# Fitting a minibinder to a CdiI immunity protein

How do you grip a surface that mixes aromatic rings, acidic side chains and stretches of nearly bare backbone? The rings invite nonpolar packing, while the acids and backbone carbonyls need polar partners to replace any water they lose. That was the problem posed by our target, a CdiI immunity protein domain-containing protein from Paraburkholderia.

The target sequence, possibly a single domain of the protein: MKYYDLGQLIGGYFNEDFDYWGNTIEELVRACASGCTPEMINATVADIDRFKSDHAGNLDAAFEQEFGYQCDPTAWEQTTEAFLDKLKRLLLSE

The starting minibinder, 90 residues long: SNAALFAKRPNFSGRLHIKSAKAEYDEKEGLVVTLKGLDEDGKEVEIIQLQEPDKNALDTVNRLSKEPKDAVVQSKQKDGRVRINIWLIR

Backbone model:
Amino acid sequence: MKYYDLGQLIGGYFNEDFDYWGNTIEELVRACASGCTPEMINATVADIDRFKSDHAGNLDAAFEQEFGYQCDPTAWEQTTEAFLDKLKRLLLSE
Amino acid sequence: SNAALFAKRPNFSGRLHIKSAKAEYDEKEGLVVTLKGLDEDGKEVEIIQLQEPDKNALDTVNRLSKEPKDAVVQSKQKDGRVRINIWLIR
């Protein structure tokens, strides 16, 4: 999978069962990161950066195609870019 | 006593060296995921979790059935049901 670590974050914590882990984007990222190594966190951040770079100018459609069966950022009141930027900021803050 | 591992450890969070994984449908319980492996201290751990099926979870269990892997595993219980997330360490 080309974006494996990002896929684990979104697929594991931002699906229809998100409320097992928390109720806000911040809580979900913290739940995910609490067990992660620094290497896994950095790989996820790198996946976010690479996803945005690979799909510049087509970000919404690419996100929907890759992750749309699990996650719609508008359900979290975010654009796709803002959602990804927020995930990255939270991962880097621990 | 072995069959009661679910009751002893309804929530788990940690690193496992996973030796085997399987998913089986139970008529009463639905999808049951069983992981067997070693924790960070080398202690044998068996995690038996009720899981709502989704493609990501099933794909991960299938990959684990082919060879042992290290993973971060987190499980959480809510309303008598259990969700497990398995994040393979590359």
């Amino acid at each position: 999978m080309k974006y494996y670590d990002l896929g684990q974050l979104i697929g594991g914590y931002f699906n229809e069962d998100f409320d097992y882990w928390g109720n806000t984007i911040e809580e979900l990222v913290r739940a995910c990161a609490s067990g992660c190594t620094p290497e896994m966190i950095n790989a996820t951040v790198a996946d976010i950066d690479r996803f945005k770079s690979d799909h510049a100018g087509n970000l919404d459609a690419a996100f929907e195609q890759e992750f749309g069966y699990q996650c719609d950022p508008t359900a979290w009141e975010q654009t796709t870019e803002a959602f990804l930027d927020k995930l990255k900021r939270l991962l880097l803050s621990e | 006593s072995n069959a009661a591992l679910f009751a002893k450890r309804p929530n788990f969070s940690g690193r496992l060296h996973i030796k085997s994984a399987k998913a089986e449908y139970d008529e009463k319980e639905g999808l049951v995921v069983t992981l067997k492996g070693l924790d960070e201290d080398g202690k044998e751990v068996e995690i038996i979790q009720l899981q709502e099926p989704d493609k990501n979870a099933l794909d991960t269990v299938n990959r684990l059935s082919k060879e042992p892997k290290d993973a971060v595993v987190q499980s959480k219980q809510k309303d008598g049901r259990v969700r497990i997330n398995i994040w393979l360490i590359r």

Every structure and outcome here was computed, and none was checked at the bench.

The starting binder met a largely helical site, mainly through its fourth and fifth strands. A script chose substitutions one at a time and applied each to the best design so far, which I'll call the baseline.

## D54E

We began in a binder loop, where Asp54 grazed the target's Asn15. Variant D54E behaved, in the prediction, much like the baseline. Glu54 found no lasting partner, so lengthening the acid apparently offered nothing, and Asp54 stayed.

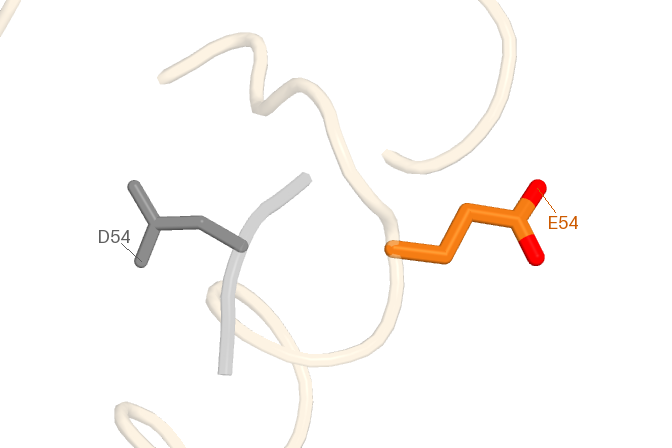
D54E, with the old binder laid onto the new pose, the old side chain in gray and the new in orange; target residues, elsewhere blue, are too distant to draw. The close-ups each come from a single predicted structure, whose polar contacts are dashed; the text counts only contacts that most of the models share.

## R83Y

On strand 5, the binder's Arg83 formed a salt bridge with the target's Asp17 and lay against its Tyr20 and Trp21. With R83Y, the design was predicted to rank below the baseline.

Tyr83 still met all three and hydrogen-bonded to the target's Asn15, while the binder's Gln51 gained a hydrogen bond to Tyr20. The salt bridge was gone, however. A rigid, neutral ring may have been a poor replacement for a flexible cation, and Arg83 stayed.

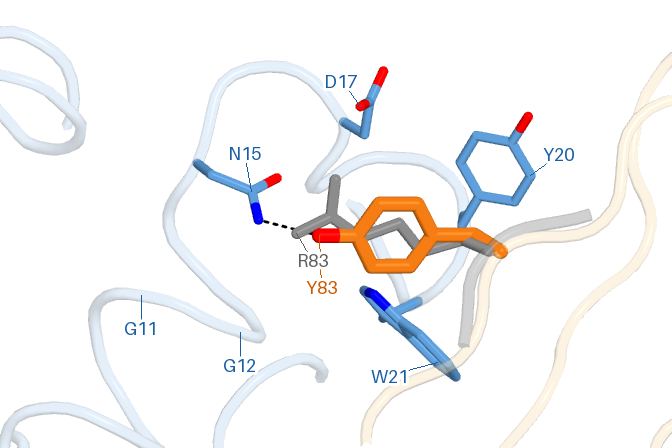
R83Y beside the target's Asn15, Asp17, Tyr20 and Trp21.

## N85F

Further along that strand, Asn85 hydrogen-bonded to the backbone of the target's Gly12 and nestled against Gly12, Tyr13 and Trp21. For the N85F variant, the predicted strength of binding shrank sharply.

The binder could no longer be placed reliably, so I have no new contacts to describe. Presumably phenylalanine was too bulky for a spot so near the target's backbone, and its ring could not supply the hydrogen bond. The substitution was dropped.

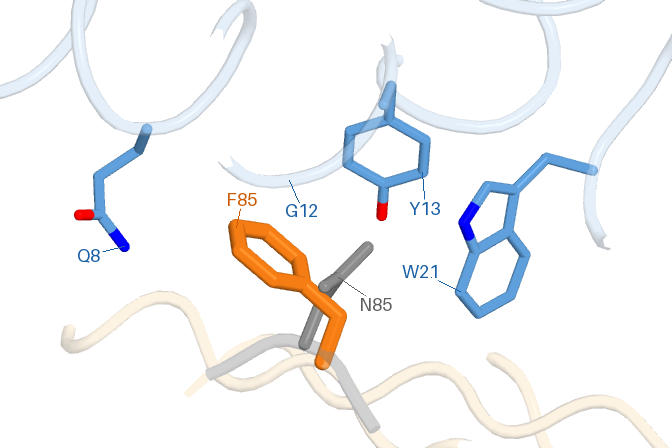
N85F with the target's Gln8, Gly12, Tyr13 and Trp21.

## Q74F

On strand 4, the binder's Gln74 hydrogen-bonded to the target's Tyr13, Ser34 and Ala31 backbone, and rested against its Trp21. The Q74F change seemed to hurt modelled binding badly.

Again, no trustworthy arrangement of the complex emerged. A phenyl ring would probably have crowded those polar groups while leaving them without a partner. The starting design remained the baseline.

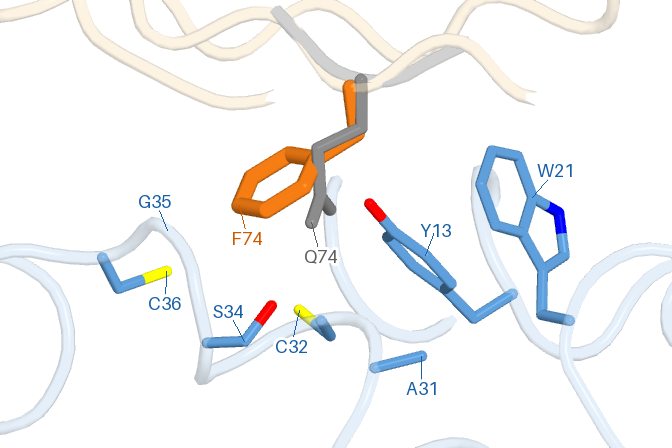
Q74F laid onto the earlier design's pose, near the target's Tyr13, Trp21, Ala31 and Ser34.

## Q74K

The next design put lysine in place of that same Gln74, with its hydrogen bonds to the target's Tyr13, Ala31 and Ser34. Variant Q74K behaved as an improved binder in the prediction and became the baseline.

Lys74 lay against the target's Trp21, Ala31 and Ser34 and hydrogen-bonded to the backbone of Ala31, Cys32 and Ser34. The binder's Val72 also picked up the target's Cys36. Notice that a target helix ends here, and a helix's C-terminal end leaves carbonyl oxygens free to accept hydrogen bonds. An ammonium group on a slender chain likely suited them better than glutamine's neutral amide, and far better than phenylalanine.

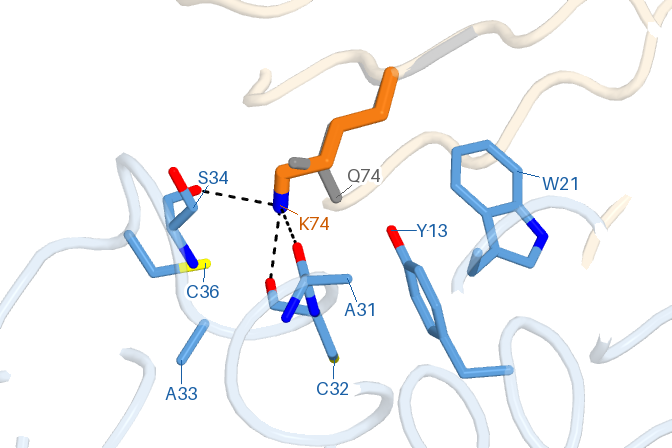
Q74K among the target's Trp21, Ala31, Cys32 and Ser34.

## R81K

Arg81, on the binder's fifth strand, only brushed the target's Tyr20. With R81K, the design was expected to rank alongside the baseline. Lys81 brushed the same ring, suggesting that either cation would serve in this background. Arg81 was retained.

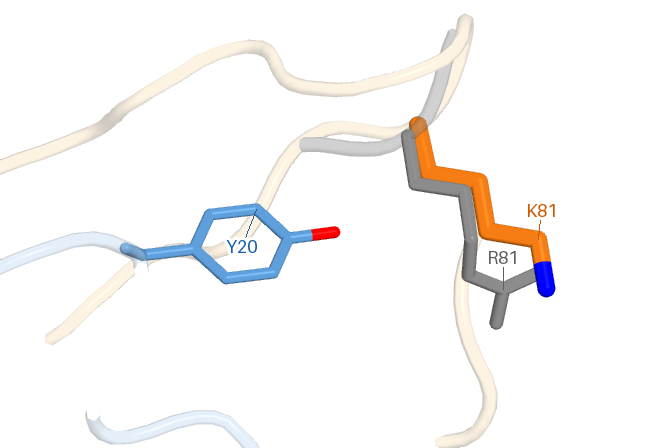
R81K near the target's Tyr20.

## K55H

In the binder's second helix, Lys55 made glancing contact with the target's Met1. For the K55H variant, the computed strength of binding persisted at about the same level. His55 skimmed the target's Tyr69 instead, apparently trading one marginal contact for another, and the baseline stood.

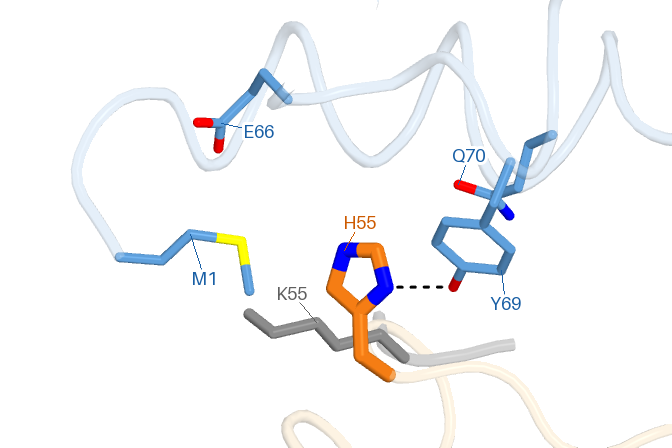
K55H with the target's Met1, Glu66, Tyr69 and Gln70.

## N56I

Next door, the binder's Asn56 leaned on the target's Met1 and hydrogen-bonded to the backbone of its Gly7. The N56I change seemed to do little to predicted binding. Ile56 kept the Met1 contact without the hydrogen bond, so either that bond was worth little or nonpolar packing made up for it. Asn56 stayed.

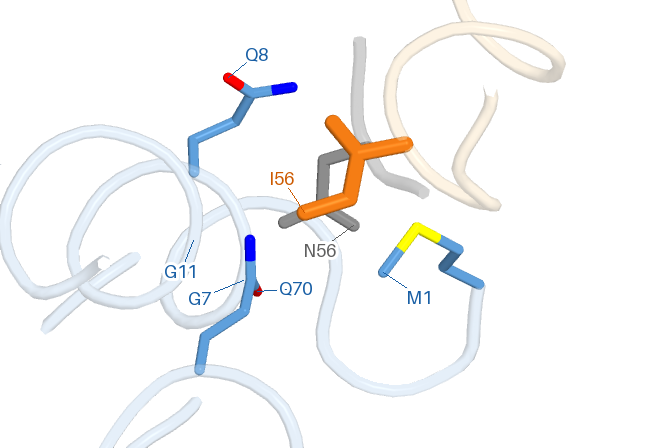
N56I near the target's Met1, Gly7 and Gln8.

## D54K

This design reversed the charge of the binder's Asp54, which in the current baseline lightly touched the target's Gly11, Gly12 and Gln70. Variant D54K behaved as roughly the baseline's equal in the calculation and was not kept.

Yet Lys54 reached the target's Asn15 and formed salt bridges with its Glu16 and Asp17. Why no gain? Surface ion pairs often barely repay the cost of shedding water and immobilizing a side chain, and that may have applied here.

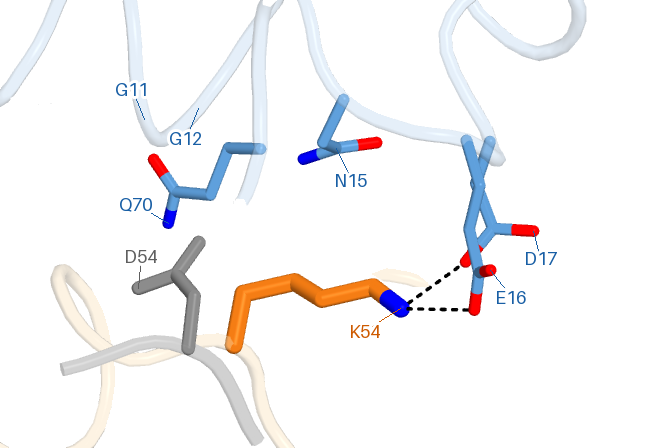
D54K with the target's Asn15, Glu16 and Asp17.

## D59N

Back on the binder's second helix, Asp59 just reached the target's Met1. With D59N, the design likely ranked level with the baseline in modelled binding. Asn59 held no persistent contact, so this charge probably mattered little, and the baseline was unchanged.

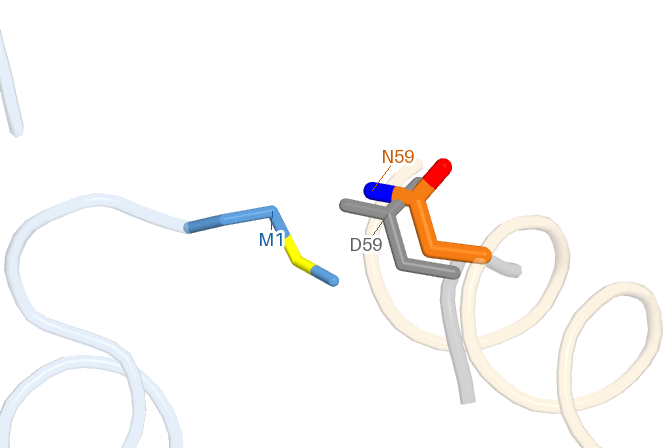
D59N and the target's Met1.

## N62L

Asn62, further along the same binder helix, had no stable contact with the target. For the N62L variant, the predicted strength of binding grew, and Q74K+N62L became the baseline.

Leu62 did not engage the target either, so its contacts don't explain the gain. Leucine favors helices more than asparagine does and may have steadied the binder. Something did shift elsewhere: the binder's Arg83 left the target's Asp17, giving up the salt bridge, and settled against Trp21, a contact also seen in the starting design.

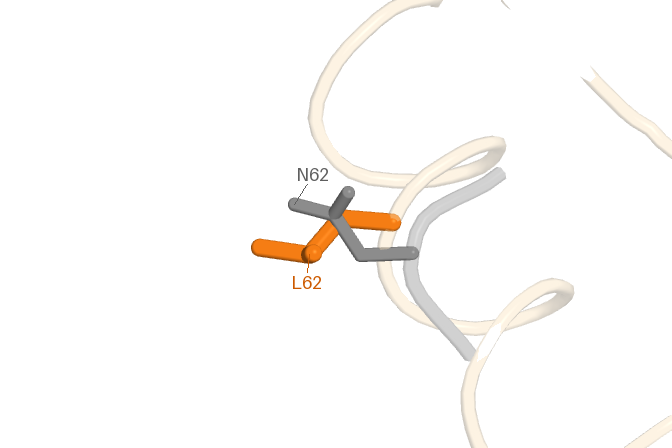
N62L, with no target residue close enough to draw.

## R81K on Q74K+N62L

R81K then came up on the new baseline, where the binder's Arg81 still only grazed the target's Tyr20. This time the change seemed to hurt predicted binding, and it was dropped.

Lys81 grazed Tyr20 too. But the binder's Arg83 returned from the target's Trp21 to Asp17, and its Lys74 lost packing against the target's Ala31. The same substitution had been neutral earlier, so the cost probably came indirectly, by disturbing this baseline's arrangement.

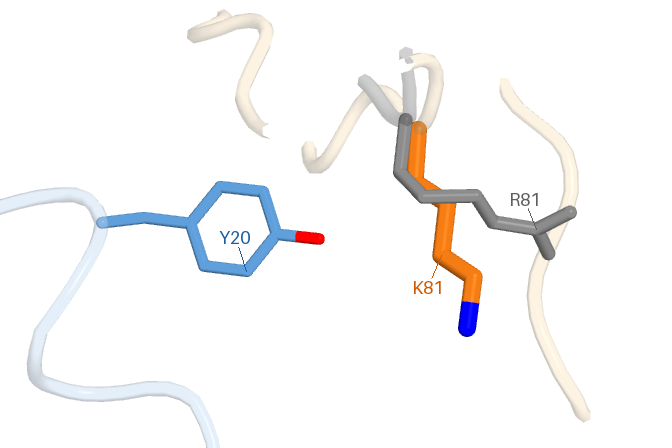
R81K beside the target's Tyr20.

## R81N

Asparagine was tried next in place of Arg81, at the fringe of the target's Tyr20. Variant R81N behaved as a compromised binder in the model and was set aside.

The faint Tyr20 contact survived, while the binder's Arg83 again exchanged the target's Trp21 for Asp17. Since lysine had also fallen short on this baseline, arginine's reach or shape may have mattered more than charge alone.

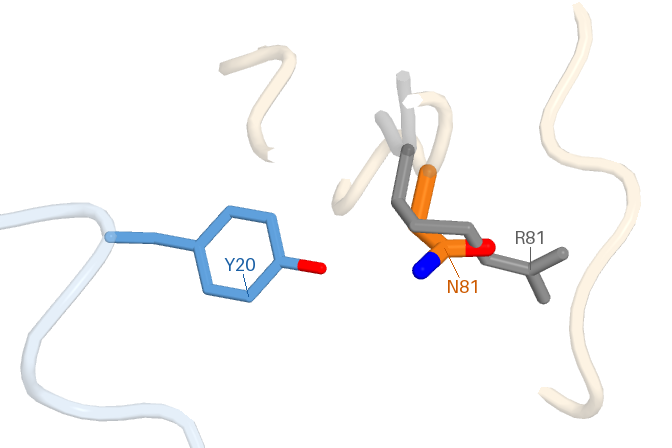
R81N beside the target's Tyr20.

## E52D

Glu52 sat in a binder loop with no consistent partner on the target. With E52D, the design was predicted to fall below the baseline, so Glu52 stayed.

Asp52 had no partner either, leaving no direct explanation. The binder's Arg83 made the same move from the target's Trp21 to Asp17, perhaps because the shorter side chain altered the loop.

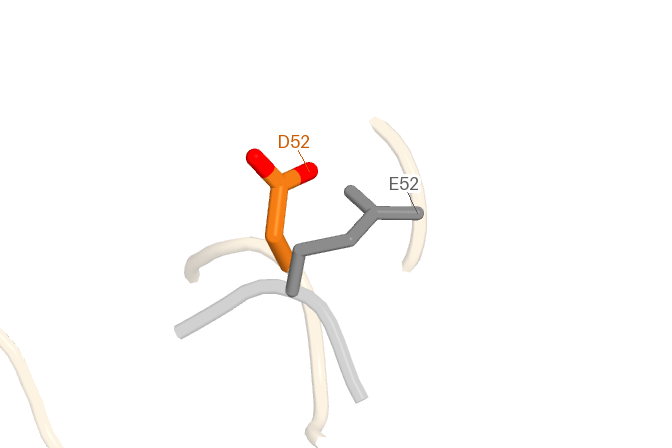
E52D, with no target residue within drawing distance.

## D54S

In that loop, Asp54 now skirted the target's Gly11, Asn15 and Gln70. For the D54S variant, the computed strength of binding shrank, and the baseline held.

Ser54 made no lasting contact, and the binder's Arg83 once more left the target's Trp21 for Asp17. Both glutamate and lysine had been tolerated here on earlier baselines, so I would suspect an indirect effect before a need for negative charge.

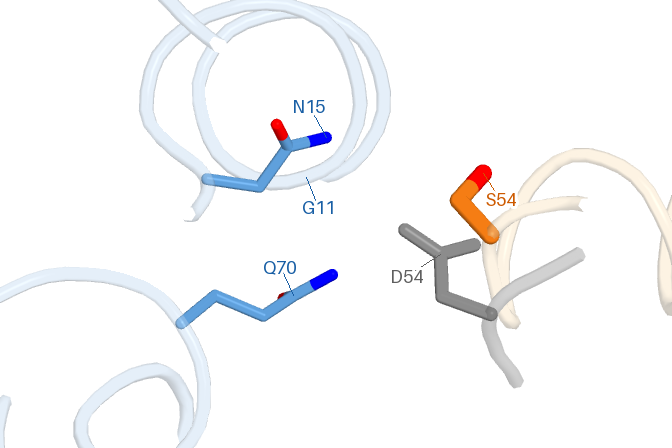
D54S with the target's Gly11, Asn15 and Gln70.

## R83S

This design shortened the binder's Arg83 itself, which lay against the target's Tyr20 and Trp21. The R83S change seemed to weaken modelled binding and was not carried forward.

Ser83 still touched both rings, but the binder's Lys74 lost its packing against the target's Ala31. Serine probably covered much less aromatic surface. Taken with the tyrosine result, this suggested that the position benefited from arginine's combination of length, flexibility and charge.

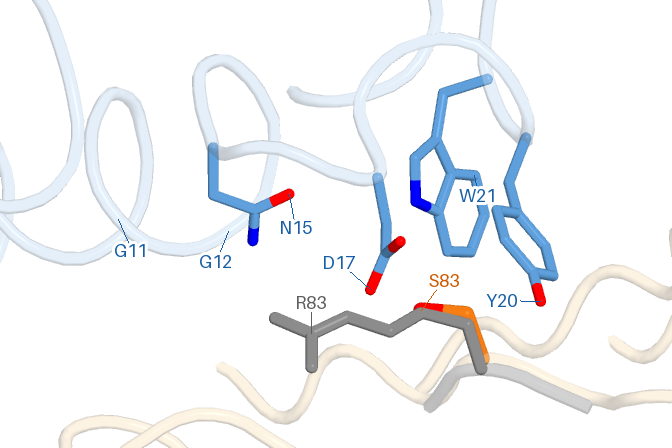
R83S near the target's Asp17, Tyr20 and Trp21.

## Q51M

From a binder loop, Gln51 hydrogen-bonded to the target's Asp17 and Tyr20. Variant Q51M behaved as a poorer binder in the prediction, and Gln51 stayed.

Met51 had no settled contact, and the loss of the amide's hydrogen bonds was the simplest likely cause. The binder's Arg15 gained a hydrogen bond to the target's Gly35 backbone, and Arg83 swapped the target's Trp21 for Asp17, but these evidently did not compensate.

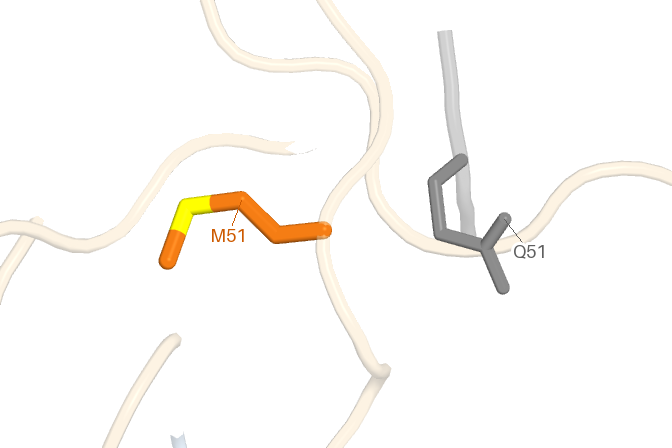
Q51M, with the old binder laid onto the new pose and no target residue near enough to draw.

## N56D

On helix 2, the binder's Asn56 now made only light contact with the target's Gly7, Gln8, Gly11, Gly12 and Gln70. With N56D, the design was expected to rank beneath the baseline.

Asp56 merely brushed the target's Tyr69. The binder's Arg15 bonded to the target's Gly35 backbone, and Arg83 regained its bridge to Asp17, this time without leaving Trp21. Isoleucine had been tolerated here earlier, so adding negative charge near an acidic target may have been the trouble.

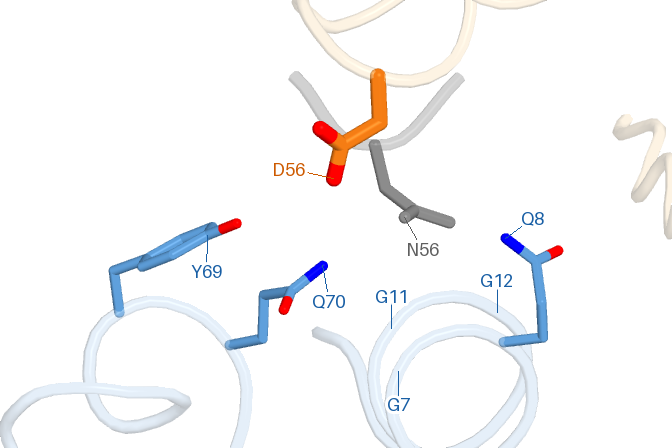
N56D with the target's Gly7, Gln8, Tyr69 and Gln70.

## Q74K+N62L and what the target wants

The best design overall was Q74K+N62L, which was predicted to bind far better than the start and had a confidently modelled interface.

Its sequence: SNAALFAKRPNFSGRLHIKSAKAEYDEKEGLVVTLKGLDEDGKEVEIIQLQEPDKNALDTVLRLSKEPKDAVVKSKQKDGRVRINIWLIR

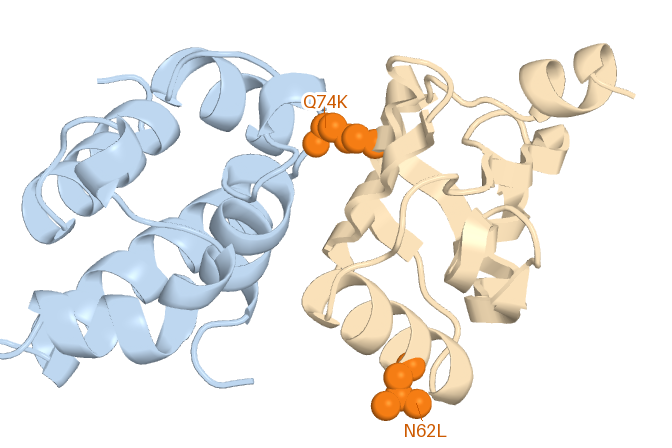
The whole final complex, with the target in pale blue, the binder in pale orange and the Q74K+N62L side chains as orange spheres.

So what should you take away? The predictions favored an interface carried by binder strands 4 and 5. Position 74 did best with lysine, donating hydrogen bonds to the target's backbone at Ala31, Cys32 and Ser34. Position 85 favored a small amide against the target's Gly12, and position 83 an arginine along its Tyr20 and Trp21. From the loop, Gln51 supplied a polar partner for the target's Asp17 and Tyr20.

Other binder contacts were never varied, so their preferences remained untested. Val72, Trp87 and Ile89 gave the target's Met40 nonpolar cover, while Trp87 and Arg90 engaged its Tyr4 and Asp5. The binder's Lys76 and Lys78 lay along the target's Tyr20, with Lys78 bridging to Asp19.

Away from direct contact, the predictions favored leucine at binder position 62 and, once it was there, keeping Glu52, Asp54 and Arg81. They argued most strongly against phenylalanine at 74 or 85, and also against an acid at 56. Nor did they reward salt bridges for their own sake: those from Lys54 brought no gain, and the bridge from Arg83 to the target's Asp17 reappeared in several poorer designs, though it was never isolated as the cause. What they favored was hydrogen-bond donors for the target's exposed backbone and long cationic side chains across its aromatic rings.